# Mutating a minibinder against a Flavobacteriaceae acid protease

The target is an acid protease from a Flavobacteriaceae bacterium.

Target sequence: MKFVKKNLSKTNNTFLKDLLNKQQFVKVKLYKIKTQHLICFGSINNVKATFLIDTGASNSCISLENIDVYDLKTEGEKFEASGASDKKMEAILSKECKFKLGRFSMKKQKFVLLDLNHINSLLESQNVKKINGIIGAEFLKATKAIIDYNNLDLFLKI

Starting binder sequence: SRELIRDFRFTLPDGGRLDVRIRIIRDGDDFFVHVRARIVDGKKRNIIVLPFLDKDGNLNVTIIVWSNNKKSARIYIFRIRLDDD

Co-folded model of the target and the binder:
Amino acid sequence: MKFVKKNLSKTNNTFLKDLLNKQQFVKVKLYKIKTQHLICFGSINNVKATFLIDTGASNSCISLENIDVYDLKTEGEKFEASGASDKKMEAILSKECKFKLGRFSMKKQKFVLLDLNHINSLLESQNVKKINGIIGAEFLKATKAIIDYNNLDLFLKI
Amino acid sequence: SRELIRDFRFTLPDGGRLDVRIRIIRDGDDFFVHVRARIVDGKKRNIIVLPFLDKDGNLNVTIIVWSNNKKSARIYIFRIRLDDD
């Protein structure tokens, strides 16, 4: 271990990346926002989008207001949602779309289209820009995702 | 370290039950937040759980429950003040 400080930091990143790349993983950069959440950048149908990573979400979702911006097609009819606070929430499933996170690419991803205004209002109250979607467990499991909180990297298996 | 637990129980519109446990552990300057949201009726549901610690020291937890075979979703919003001393 003759390159302890600099080699440990640089070597650990390089070894993990090189090892996982040999296992068909690609690296996606994560960013920690003021609210301690992790975000990443990507696109939906070639239109830029910001995603929050939420391991507590069973499904990935996109803000319902963005259907036209992302040229999303939908399945079934919209339905109204209700909550304990008497707030209505619409939810609908998208058809398959192109999805990218950094260098990771996927041709057939579905999203739940949900009203994210409450979440985005909380973010904006802390001077954090809005998010366009949330990446949930279904995607993270399907891609055998590895979240490196130390280096703020997301590894996704092709 | 200090631990705060808050338990909530809700009846879903279809008669199912949502049990929520919010566990907050303070270890020095660090917070660990664990939210368990469980639907107790054997039916599968989609769920989103998003904790949010604001700069005023409040934990905001948003839970959205949605079923593929129903035309409705529910949102549950929790705000918990974190006692610091």

All structures and binding effects here are computed, not measured, and may be mistaken.

## 1. Y76->R

The binder's Y76, on its last strand, has no steady target contact. Arginine here is expected to help, and is kept. It only grazes target S85 and D86, but its positive charge may suit the acidic D86.

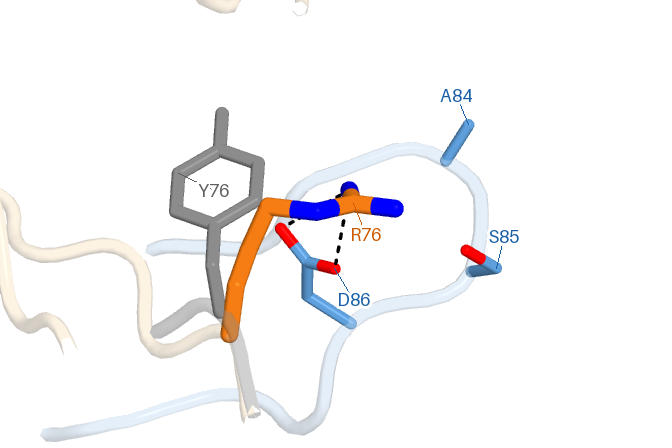
Y76->R near target A84, S85 and D86, with the old side chain gray, the new one orange and target residues blue. In every panel, a dashed line is a polar contact in that particular model; the description keeps to bonds found in a majority of the models.

## 2. L50->E

Binder L50, on strand 4, rests against target L52, D54 and I119. With glutamate, the candidate is predicted to bind far more weakly and is dropped. No reliable pose emerges, probably because a negative charge sits badly among hydrophobic residues and beside an aspartate.

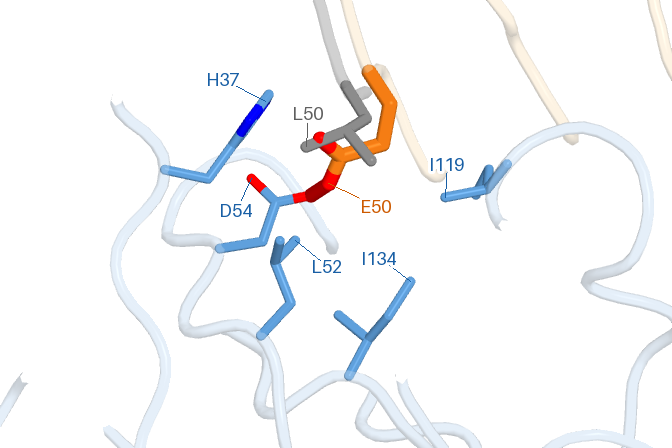
L50->E with target H37, L52, D54, I119 and I134.

## 3. I77->F

The binder's I77 leans on H118 in a target helix. Phenylalanine is expected to make little difference, so isoleucine stays. The ring meets the same histidine, and its extra bulk apparently adds nothing.

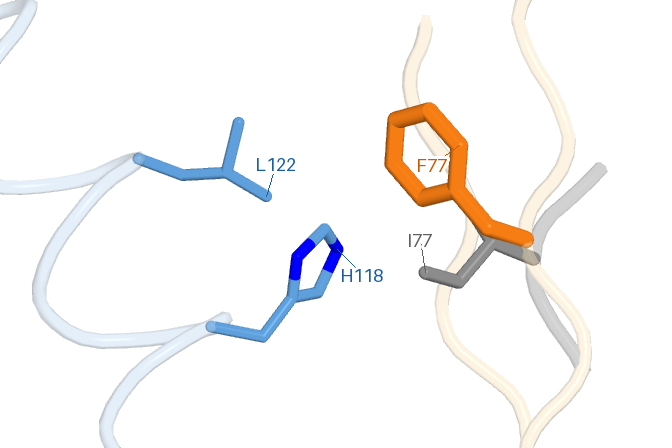
I77->F beside target H118 and L122.

## 4. V33->L + K71->V + R76->Y

In the binder, V33 has no steady target contact, loop residue K71 touches target F79, and R76 brushes target S85 and D86. This candidate is expected to be a weaker binder and is discarded. None of the new residues holds a contact. Undoing the first mutation plausibly contributes, though the effects cannot be separated.

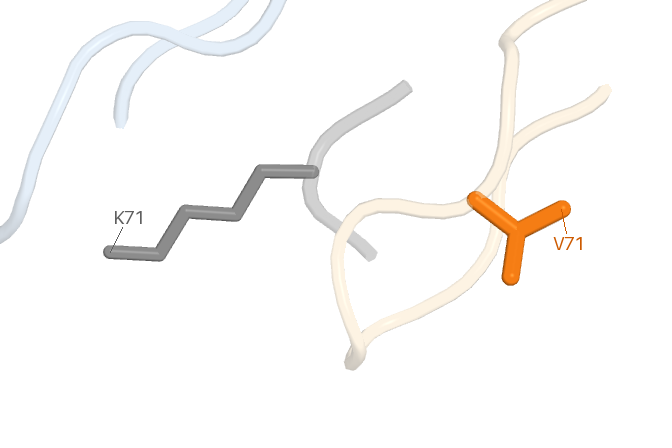
K71->V, with the old binder laid onto the new pose and no target residue close enough to draw.

## 5. W66->Y

Binder W66, on strand 5, lies against target N59, V112 and L114. Tyrosine is expected to hurt, so W66 remains. The new residue hydrogen-bonds to N59 and still touches V112, but loses L114. Its polar hydroxyl may be a poor match for this largely hydrophobic patch.

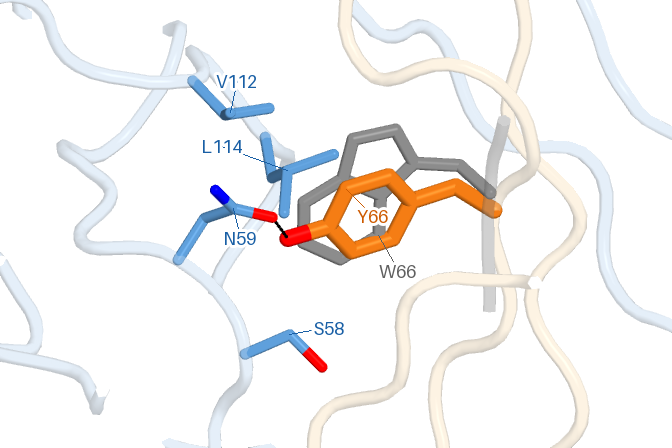
W66->Y with target S58, N59, V112 and L114.

## 6. K55->E + R74->Y

Binder K55, in a loop, skims target S125 and Q126, while binder R74 forms a salt bridge with target D86. The pair is predicted to weaken binding and is set aside. E55 gains a salt bridge with target K34, but Y74 only grazes target A81 and S82. Losing the charge pairing with D86 may outweigh the gain.

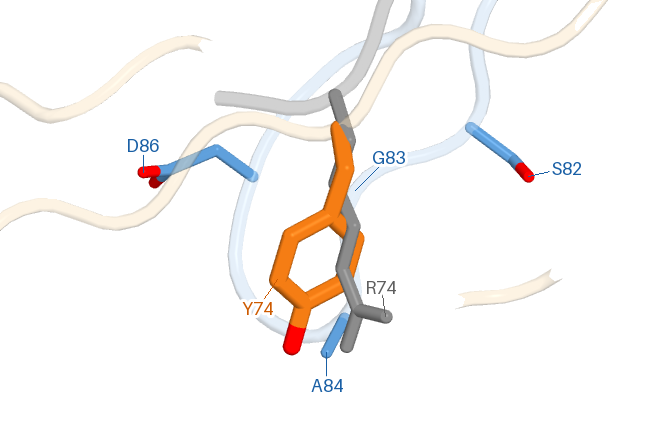
R74->Y near target S82, G83, A84 and D86.

## 7. F52->E + T62->N

Binder F52 nestles among target T35, H37, L122, L123 and Q126, and binder T62 hydrogen-bonds to target H118. The candidate is expected to be a much weaker binder and is dropped. It has no dependable pose. Placing a charge against the leucines is a likely cause, though N62 may share the blame.

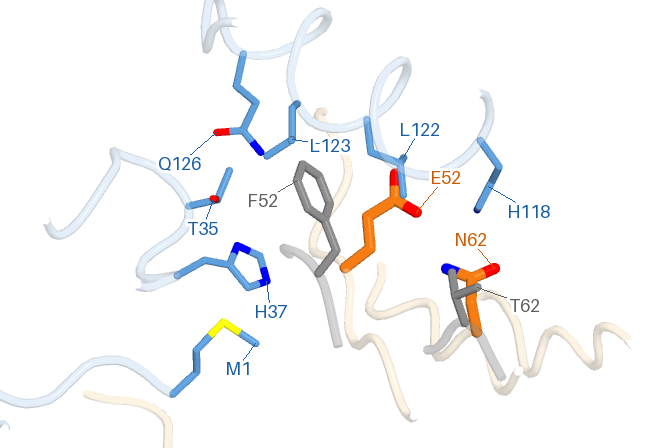
F52->E + T62->N laid onto the earlier design's pose, with target residues including H37, H118, L122 and L123.

## 8. P13->D + K71->R

Both positions are in binder loops: P13 has no steady target contact, and K71 touches target F79. This candidate is predicted to bind more tightly and becomes the best design so far. D13 just reaches target K88. R71 hydrogen-bonds to the backbone of target E77, and its own backbone pairs with target A91. These bonds may anchor the loop, but neither mutation is tested alone.

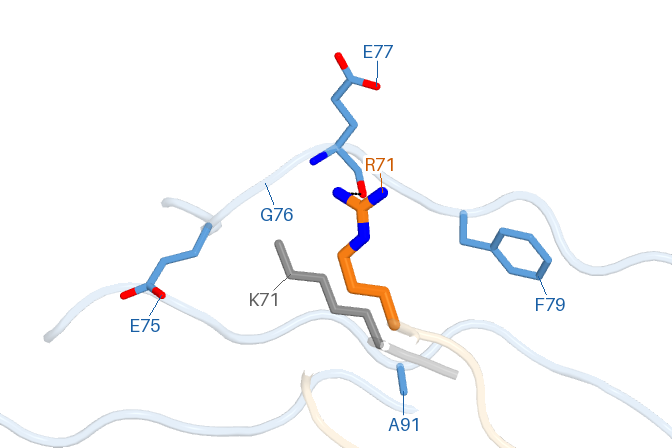
K71->R with target E75, G76, E77, F79 and A91.

## 9. I75->Q

Binder I75, on strand 6, pairs its backbone with target K87 and presses against K87 and target M89. Glutamine is expected to help and is carried forward. It retains the backbone bond and the M89 contact. Elsewhere, binder L50 gains target H37, and binder T62 gains target I119 while losing its hydrogen bond to H118. These shifts do not clearly explain the result.

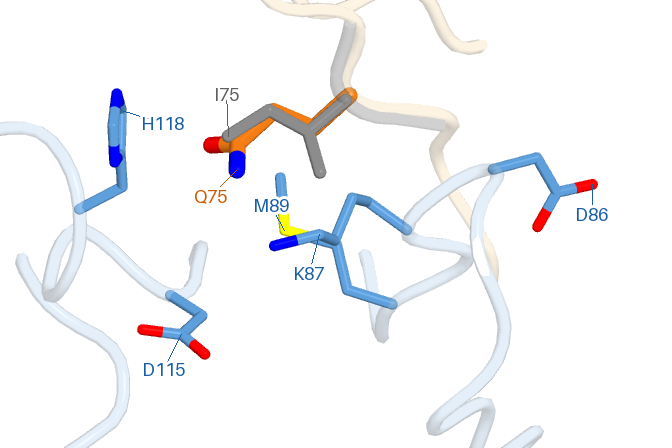
I75->Q with target D86, K87, M89, D115 and H118.

## 10. S72->E

The binder's loop residue S72 touches target K88. Predicted binding is about the same with glutamate, which is not kept. E72 does form a salt bridge with K88, but water may compete for these charges and leave little net benefit.

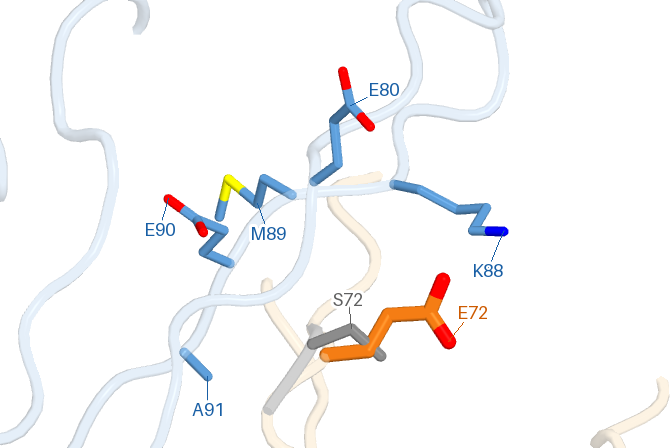
S72->E with target E80, K88, M89, E90 and A91.

## 11. F31->H + V49->H + F52->I + T62->V

Binder F31 has no steady target contact, and V49 pairs its backbone with target G56. Binder F52 occupies the patch around target H37, L122 and L123, while T62 touches target H118 and I119. Together the mutations are expected to make a stronger binder, and all are kept.

H31 stays out of contact, and H49 adds a hydrogen bond to the G56 backbone. I52 gives up target T35 and Q126 but gains I119, which V62 also touches. Branched hydrophobic side chains plausibly suit this helix face, although no single mutation can take the credit.

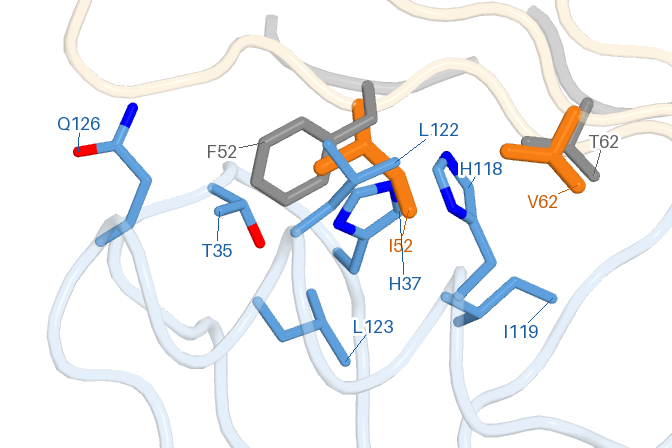
F52->I + T62->V with target residues including H37, H118, I119, L122 and L123.

## 12. T11->R + L53->I + K70->F

Binder T11 has no steady target contact, L53 hydrogen-bonds through its backbone to target Q126, and loop residue K70 grazes target A91. The candidate is predicted to bind more tightly and becomes the best design so far. R11 makes no steady contact, and I53 preserves the Q126 bond. F70 settles onto target A91, L93 and V112, while binder R71 loses its backbone pairing with A91. The added hydrophobic contact is the likeliest explanation, though it is not tested separately.

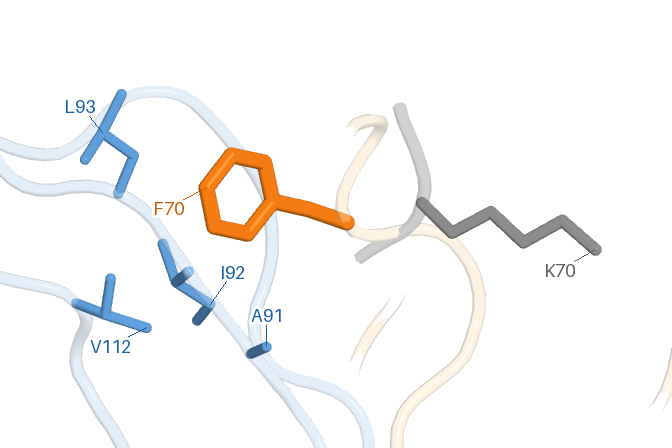
K70->F against target A91, I92, L93 and V112.

## 13. S72->E

In the best design so far, binder S72 no longer has a steady target contact. Glutamate is expected to neither help nor hurt, and serine stays. This time E72 finds no partner either.

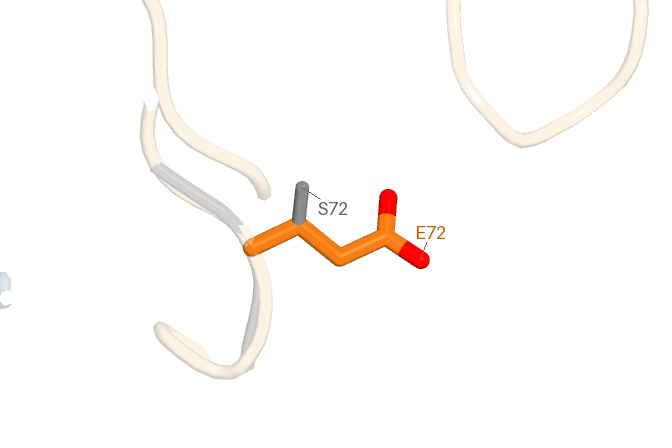
S72->E, with no target residue close enough to draw.

## 14. I47->L + S72->E

Binder I47, on strand 4, hydrogen-bonds through its backbone to target S58, while S72 is out of contact. Predicted binding hardly changes, and neither mutation is kept. L47 makes the same bonds, as suits a backbone interaction, and E72 remains unpaired.

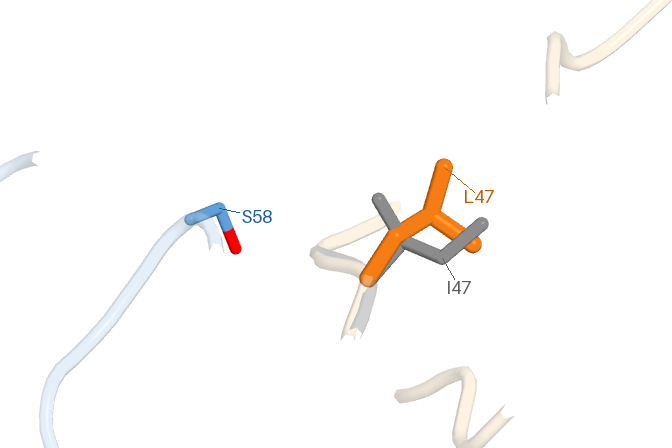
I47->L beside target S58.

## 15. H34->D + I47->L

Binder H34, on strand 3, has no steady target contact, and I47 bonds to target S58. This candidate is expected to bind about as well and is not adopted. D34 stays off the interface and L47 preserves the bonds. Binder I48 picks up target I134, to no evident benefit.

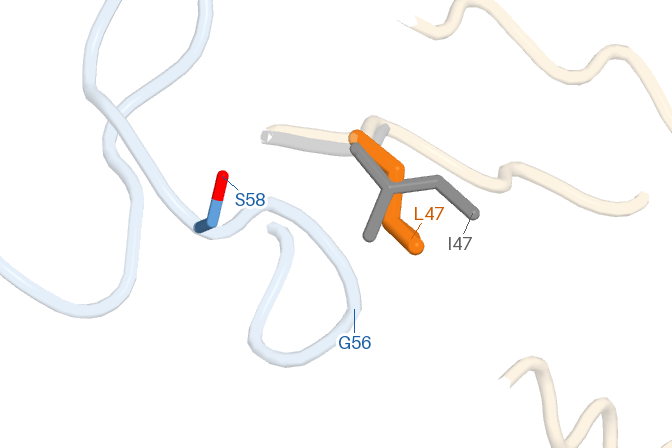
I47->L with target G56 and S58.

## 16. W66->I

Binder W66 now covers target N59, A91, V112 and L114. Isoleucine is predicted to leave binding much the same, so tryptophan stays. I66 touches only V112, while binder R71 regains its backbone pairing with A91. Given the earlier tyrosine result, nonpolar character may matter more than size here, or the nearby binder F70 may now make this position more forgiving.

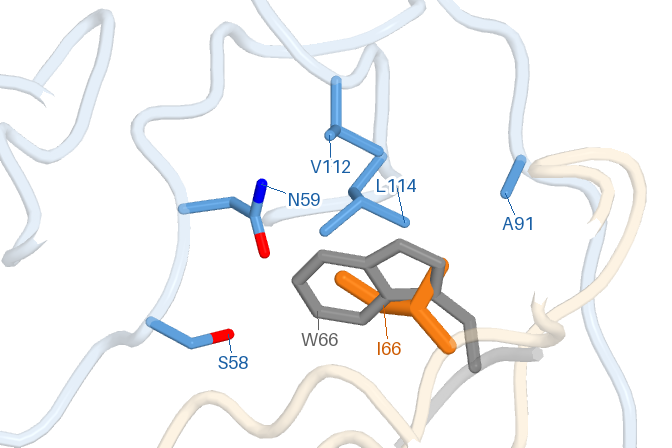
W66->I with target S58, N59, A91, V112 and L114.

## 17. S72->E + F78->I

Neither binder S72 nor F78, on strand 6, has a steady target contact. The pair is expected to have little effect and is not kept. Both replacements stay off the interface, and backbone-directed hydrogen bonds gained elsewhere bring no apparent advantage.

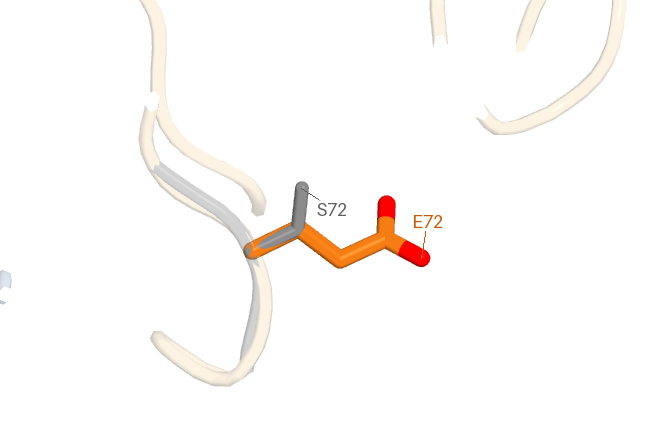
S72->E, with no target residue near enough to show.

## The final design

The best design overall is candidate 12, which also carries the mutations of candidates 1, 8, 9 and 11. It is predicted to bind far more tightly than the start, with a confidently modelled interface.

Final binder sequence: SRELIRDFRFRLDDGGRLDVRIRIIRDGDDHFVHVRARIVDGKKRNIIHLPIIDKDGNLNVVIIVWSNNFRSARQRIFRIRLDDD

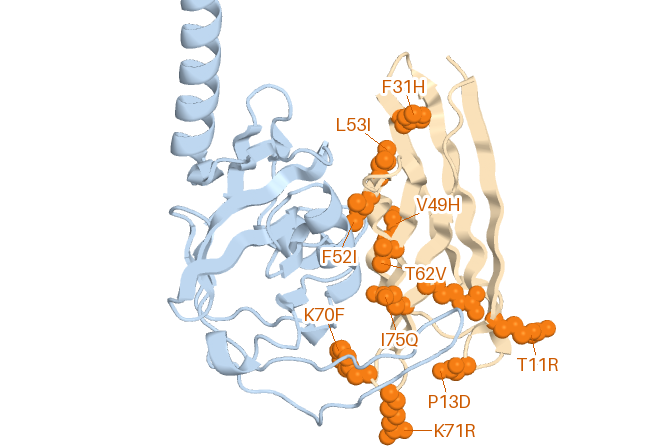
The whole final complex, with the target pale blue, the binder pale orange and side chains that differ from the start as orange spheres.

## What this target wants from a binder

The predictions favor binder strands that hydrogen-bond to the target through their backbones: positions 47 and 49 to target S58 and G56, 51 to H37, 53 and 54 to Q126, and 73 and 75 to M89 and K87. Such positions can accept new side chains, including glutamine at 75.

They also favor hydrophobic cover of two patches. Binder L50, I52 and V62 meet the helix face bearing target I119, L122 and L123, with binder I77 on the neighboring H118. Binder I64, W66 and F70 cover target M89, A91, L93, V112 and L114. Near target D86, positive charge is preferred, and binder R74 and R76 both form salt bridges with it in the final model.

The changes to avoid, by these predictions, are glutamate at binder position 50, glutamate at 52 paired with asparagine at 62, tyrosine at 66, and probably removal of the arginines facing D86. Extra bulk at 77 and negative charge at 72 are expected to offer little.